# Side-chain recognition between a helical minibinder and SlyD

The target is the FKBP-type peptidyl-prolyl cis-trans isomerase SlyD from Olivibacter, possibly a single domain of it.

Target sequence: MRIESDKVVTLRYSMFNGKDELIENMLAGPAIRYMHGAGKILPALEDQLNGMLAGEERTIWLNKDDYPGELDDDFRVEIIIDEVRPATDEELKNGIAEQTVREDVCGDDCIC

Starting 65-residue binder: DDPYFTALKELRKLYKELIKKSEGEEELKKEVKALIVRAFLFKSEDNENKMEELIKKVEKILEKQ

Here is the predicted structure of the unmutated complex.
């Protein structure tokens, strides 16, 4: 299933500055979950993620000259797509991806 | 007039002052910088709440400078 409008995307990332220094590592942290095409992510980022599959990775470059007044450095964002699924009817009505875990698989300690 | 982008604009302003006026607070500077970029890329309620938290924290530190 490819990323496109009305899909809910789960991704993780790491981010580096213009000196190639790690600014943020969200690979082990909470994943980002959003509805594609709903204005929840930067449009340029949305365009680059469009058509990707779960398990794919992409490097996104942010140049400060393209975002005057918004960024004061260059950044490199390494994105990993964890999941692509259709939005539910409720999510489509609201334009908001549900943030609760929807996996059938629970750990040994999970009560589900 | 969107509270999310109003907060992001305020946090950017405070970050510039933090860099100019504070000689310490390197962990806070890193945290604020990362959040500015994260909030710019990904609009979310979590990021809005975190921005509001850091705005208050940076303002308090700048009052002591």

The site combined hydrophobic target residues, including Leu11, Tyr13, Met15, Ile32, Ile41, Leu42, Leu45, Leu62 and Phe75, with an acidic loop spanning Glu70 to Asp73. The binder met it mainly through helix 2 and the following loop. All structures and effects on binding described here were computed, not measured.

## 1. Lys13Ser, Glu26Lys, Lys30Thr and Lys50Glu

With these four substitutions, the binder scored above the starting design, and all were kept. In helix 2, Lys30 had only grazed the target's Ile23, whereas Thr30 packed against it, as did the binder's Ala34. Threonine's short, branched side chain may suit that nonpolar neighbor. The other three positions made no steady contact before or after, and no single substitution can be credited.

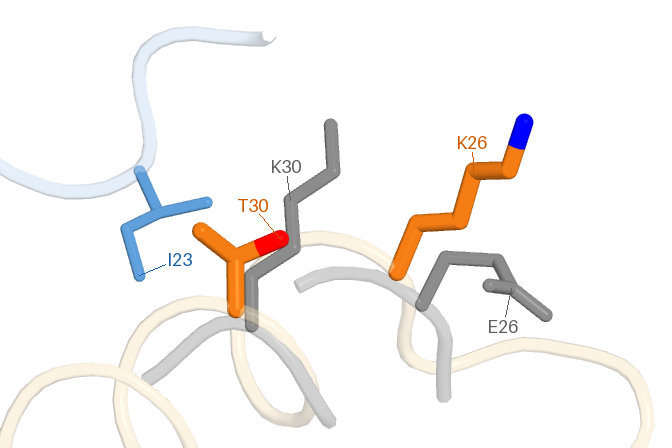
Lys30Thr and Glu26Lys with the target's Ile23, showing old side chains in gray, new ones in orange and target residues in blue. Here and below, any dashes link polar atoms that lie close in one sampled model; the discussion ignores those that don't recur across predictions.

## 2. Glu59Lys

Glu59Lys left computed binding about level with design 1 and was not kept. Neither side chain at this helix 3 position touched the target steadily.

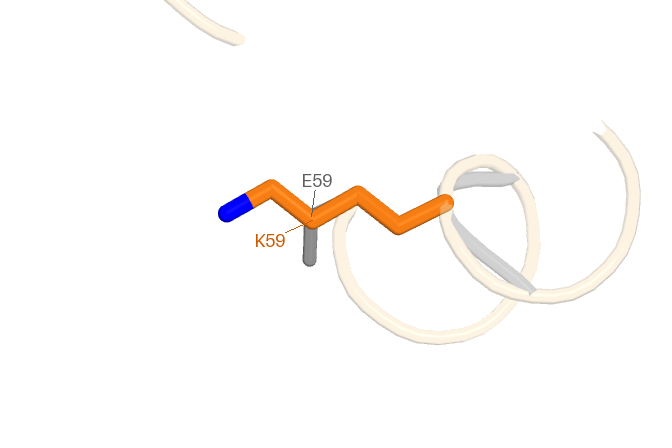
Glu59Lys, with no target residue near enough to draw.

## 3. Lys33Gly, Ala34Glu, Val37Ile and Leu41Glu

This set of helix 2 substitutions scored far below design 1. The binder adopted a different pose, with Ile37 against the target's Ile32, Tyr34 and Ile41 instead of Met15 and Phe75. Gly33 lost the salt bridge to target Asp73, and Glu41 lost leucine's hydrophobic contacts. Burying a carboxylate is costly and may have prompted the shift, although four changes obscure the cause.

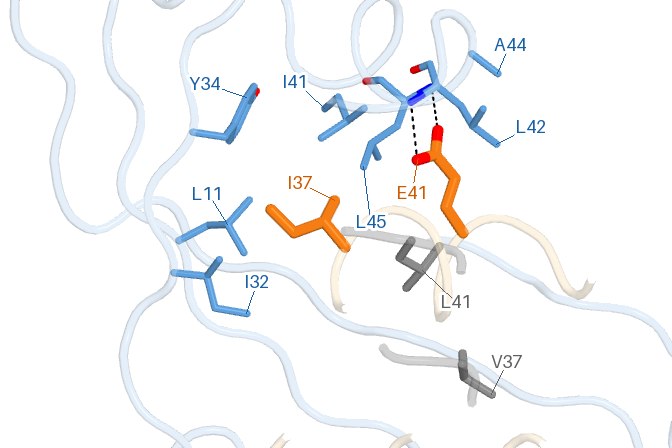
Leu41Glu and Val37Ile near the target's Ile32, Tyr34, Ile41, Leu42 and Leu45.

## 4. Phe42Tyr

Phe42Tyr was strongly disfavored by the calculation relative to design 1. In the loop after helix 2, Phe42 had packed against the target's Leu11, Tyr13, Ile32, Ile41 and Leu45. Tyrosine retained only Ile32 and Ile41, and the binder's Arg38 stopped packing on target Tyr13. The pocket apparently offered too little room or polarity for one added hydroxyl.

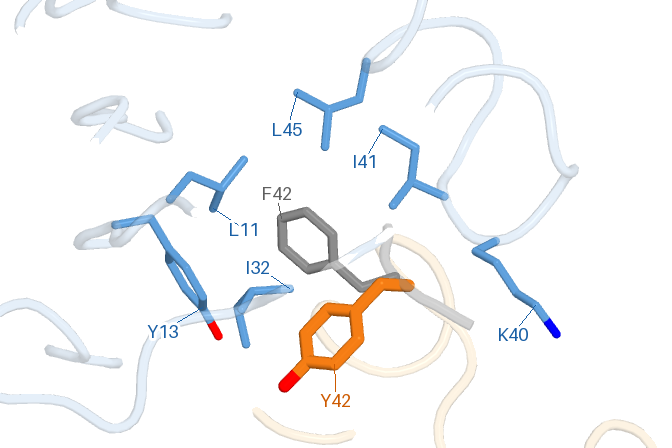
Phe42Tyr among the target's Leu11, Tyr13, Ile32, Ile41 and Leu45.

## 5. Ala34His and Phe42Val

Computed binding fell steeply from design 1 with Ala34His and Phe42Val. Val42 only brushed the target's Ile32, Lys40 and Ile41, probably too short to fill the pocket. His34 hydrogen-bonded to the backbone of target Ile23, but the binder's Thr30 and Lys33 lost their contacts. Either substitution could have contributed.

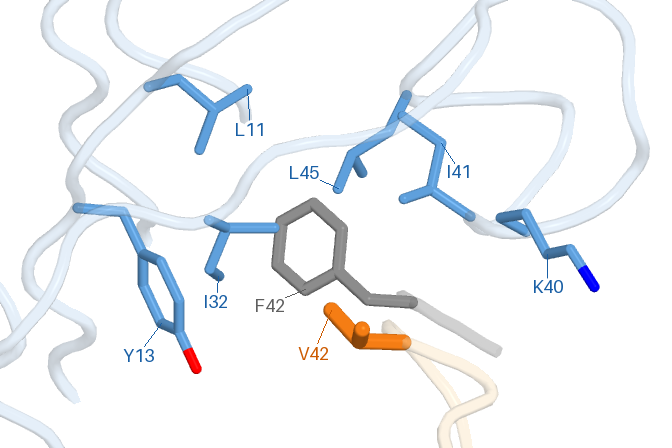
Phe42Val beside the target's Leu11, Tyr13, Ile32, Lys40 and Ile41.

## 6. Arg12Tyr, Ala34Ile, Phe40Trp and Phe42Thr

This combination badly underperformed design 1 in silico. No reliable pose emerged, so new contacts could not explain the result. The substitutions removed both interface phenylalanines and the arginine that had paired with target Glu70.

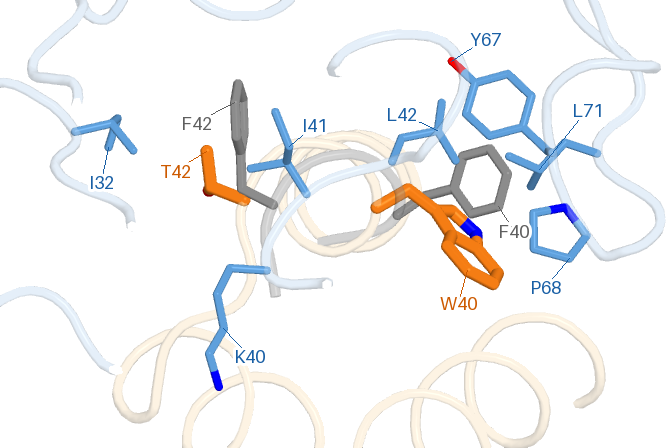
Phe40Trp and Phe42Thr near the target's Ile32, Ile41, Leu42, Tyr67 and Leu71.

## 7. Thr30Val, Lys33Gly, Leu41Ala and Lys43Glu

Together these substitutions scored below design 1. Ala41 kept the backbone hydrogen bond to target Leu42 but lost leucine's packing on Leu42, Leu45 and Leu62. Gly33 made no steady contact, and Val30 hardly reached target Ile23. Glu43 preserved lysine's contacts with target Lys40, so lost packing elsewhere seems the likelier cause.

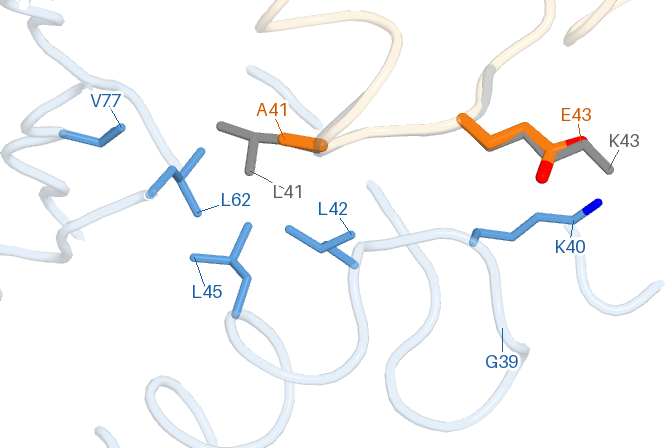
Leu41Ala and Lys43Glu with the target's Lys40, Leu42, Leu45 and Leu62.

## 8. Arg12Met and Ile36Val

The calculation heavily disfavored Arg12Met with Ile36Val, compared with design 1. From helix 1, Arg12 had formed a salt bridge and a backbone hydrogen bond with target Glu70. Methionine's side chain can form neither, and it lay against target Pro68 and Gly69. The binder's Lys16 took up Glu70, and its Tyr15 and Val36 met target Leu71, but its Phe40 lost both partners. The pair seems to have disturbed the fit along the acidic loop.

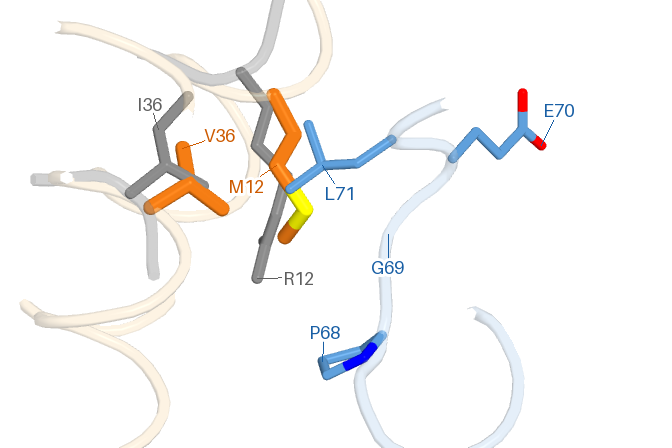
Arg12Met and Ile36Val along the target's Pro68, Gly69, Glu70 and Leu71.

## 9. Lys33Gln

Lys33Gln outperformed design 1 in silico and entered the best design so far. This helix 2 position gave up its salt bridge to target Asp73, gained a hydrogen bond to Asp72 and still packed on Phe75. The binder's Tyr15 also came to rest on Asp72. Exposed salt bridges often contribute little, and a neutral amide may have fitted this partly nonpolar edge better.

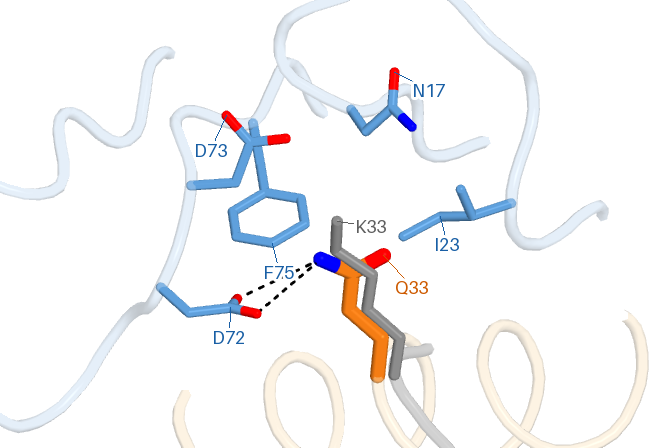
Lys33Gln near the target's Ile23, Asp72, Asp73 and Phe75.

## 10. Tyr15His and Phe42Asp

Tyr15His with Phe42Asp scored far below design 9. Of phenylalanine's target partners, Asp42 retained only Ile41, as might be expected of a small, charged group at a hydrophobic pocket. His15 kept tyrosine's hydrogen bond to target Asp72 without the packing, and the binder's Gln33 lost its bond there. Position 42 was the likelier culprit, though it was not isolated.

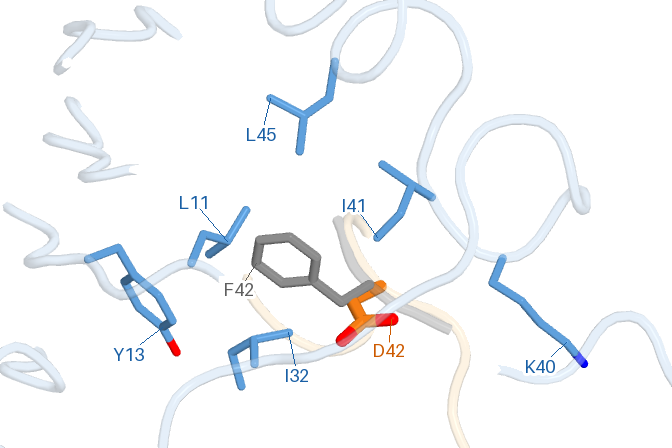
Phe42Asp with the target's Leu11, Tyr13, Ile32, Ile41 and Leu45.

## 11. Leu41Gly

Leu41Gly alone sent computed binding sharply down from design 9. The backbone hydrogen bond to target Leu42 survived, but packing on Leu42, Leu45 and Leu62 vanished, and the binder's Phe42 lost target Tyr13. Leucine thus appeared both to fill its own pocket and to help seat its neighbor. Glycine may also have loosened the end of helix 2.

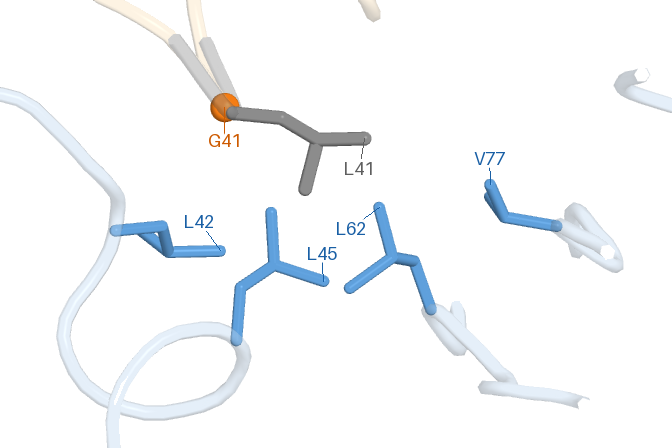
Leu41Gly facing the target's Leu42, Leu45, Leu62 and Val77.

## 12. Arg12Lys, Phe40Tyr, Leu41Trp and Lys43Trp

These four substitutions underperformed design 9 by a wide margin in silico. Lys12 and Tyr40 both left target Glu70 and hydrogen-bonded to the backbone of Pro68, while Trp43 kept only the backbone bond to target Lys40. Trp41 reached target Tyr13 and Ile32, but the binder's Phe42 lost target Leu11. The larger ring may have crowded its neighbor, although the blame cannot be apportioned.

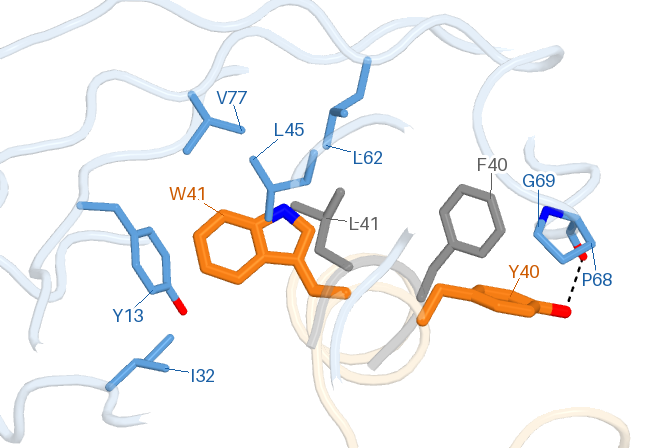
Leu41Trp and Phe40Tyr near the target's Tyr13, Ile32, Leu45, Leu62 and Pro68.

## 13. Tyr15Met, Ala34Val, Leu41Phe and Phe42Tyr

This design scored far below design 9. Tyr42 again held only target Ile32 and Ile41, which by analogy with design 4 could suffice to explain the drop. Phe41 traded target Leu42 and Leu62 for Tyr13, Met15 of the binder made no steady contact, and Val34 kept alanine's partners.

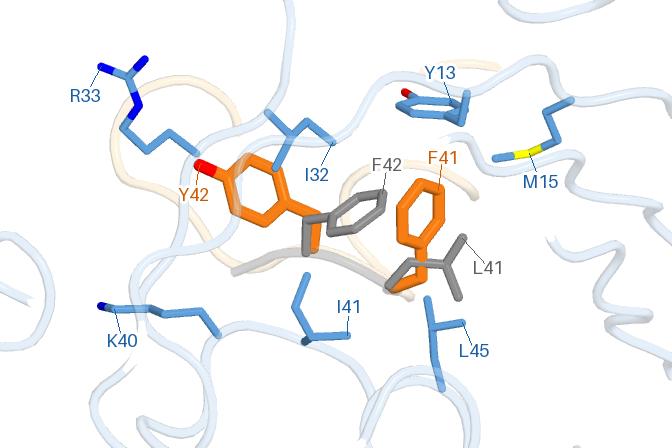
Leu41Phe and Phe42Tyr among the target's Tyr13, Met15, Ile32, Ile41 and Leu45.

## 14. Asp2Pro and Lys16Arg

Computed binding went up from design 9 with Asp2Pro and Lys16Arg, and both were kept. In helix 1, Lys16 had lacked a steady partner, whereas Arg16 formed a salt bridge with target Asp72 and a hydrogen bond to the backbone of Gly69. The binder's Gln33 lost its bond to Asp72, and Tyr15 its packing there. Arginine's broad guanidinium group can bridge two acceptors and plausibly drove the gain, though Pro2, which made no steady contact, was not tested separately.

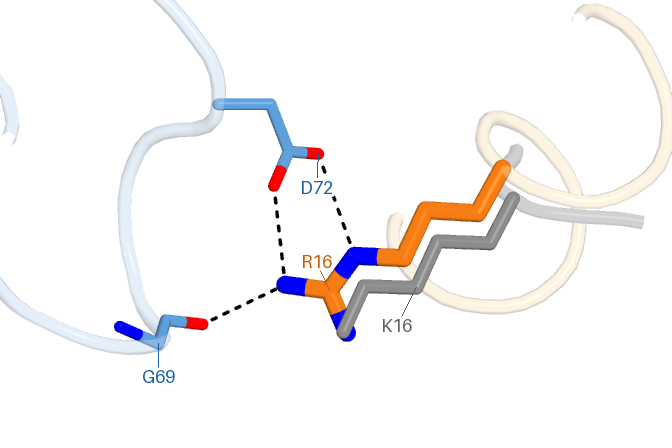
Lys16Arg with the target's Gly69 and Asp72.

## 15. Lys20Arg and Glu59Lys

Lys20Arg with Glu59Lys scored about the same as design 14, which remained the best design so far. Neither position, in helices 1 and 3 respectively, engaged the target steadily before or after.

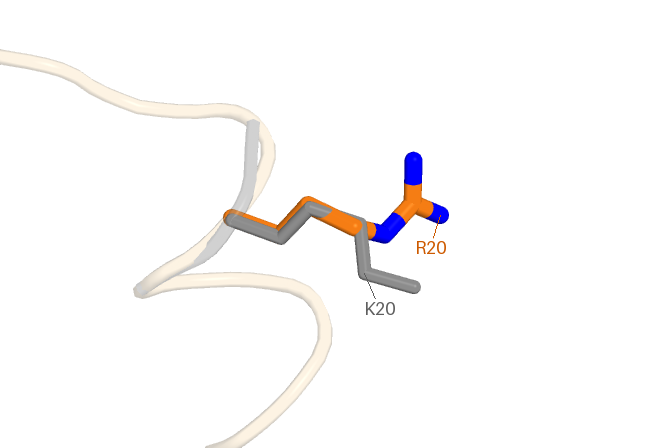
Lys20Arg, with no target residue within drawing range.

## 16. Val58Ser

The calculation barely distinguished Val58Ser from design 14, and it was not kept. Both side chains at this helix 3 position lacked steady target contacts.

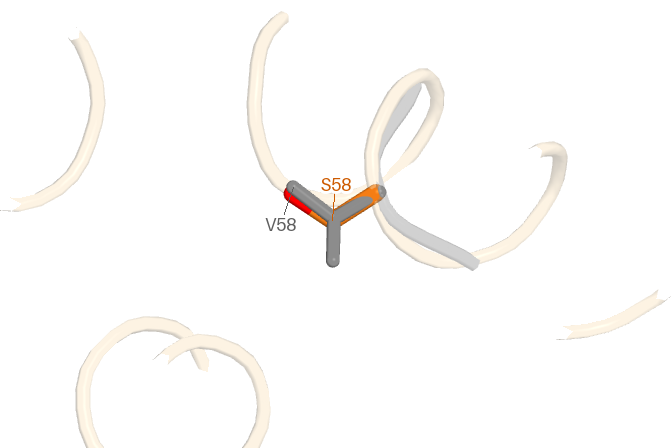
Val58Ser, too far from the target for any of its residues to appear.

## What the target wants from a binder

Design 14 was the best overall, scoring far above the start with a confidently predicted interface. It carried Asp2Pro, Lys13Ser, Lys16Arg, Glu26Lys, Lys30Thr, Lys33Gln and Lys50Glu.

Final sequence: DPPYFTALKELRSLYRELIKKSEGEKELKTEVQALIVRAFLFKSEDNENEMEELIKKVEKILEKQ

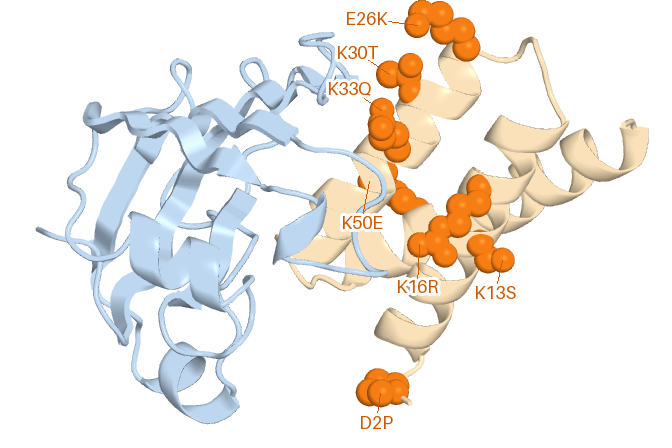
The final complex, with the target in pale blue, the binder in pale orange and side chains that differ from the start as orange spheres.

The predictions favored a closely fitted hydrophobic center. The binder's Phe42 filled the pocket around target Leu11, Tyr13 and Ile32, and its Leu41 packed on target Leu42, Leu45 and Leu62. These two had the firmest support, from single substitutions. The binder's Val37 and Phe40 extended the nonpolar surface, and backbone hydrogen bonds joined binder positions 41 and 43 to target Leu42 and Lys40.

At the rim, the favored design set Arg12 and Arg16 against the target's Glu70 and Asp72, with both bonding to the Gly69 backbone. Its Arg38 and Lys26 paired with target Glu24 and Glu21, while compact Thr30 and Ala34 and neutral Gln33 packed on target Ile23.

The predictions argued against adding a hydroxyl at binder position 42 or stripping the side chain from position 41. Small, charged or oversized residues in this center, and replacements of Arg12, also appeared only in disfavored designs, though always alongside other changes. Substitutions at binder positions 20, 58 and 59 made little computed difference.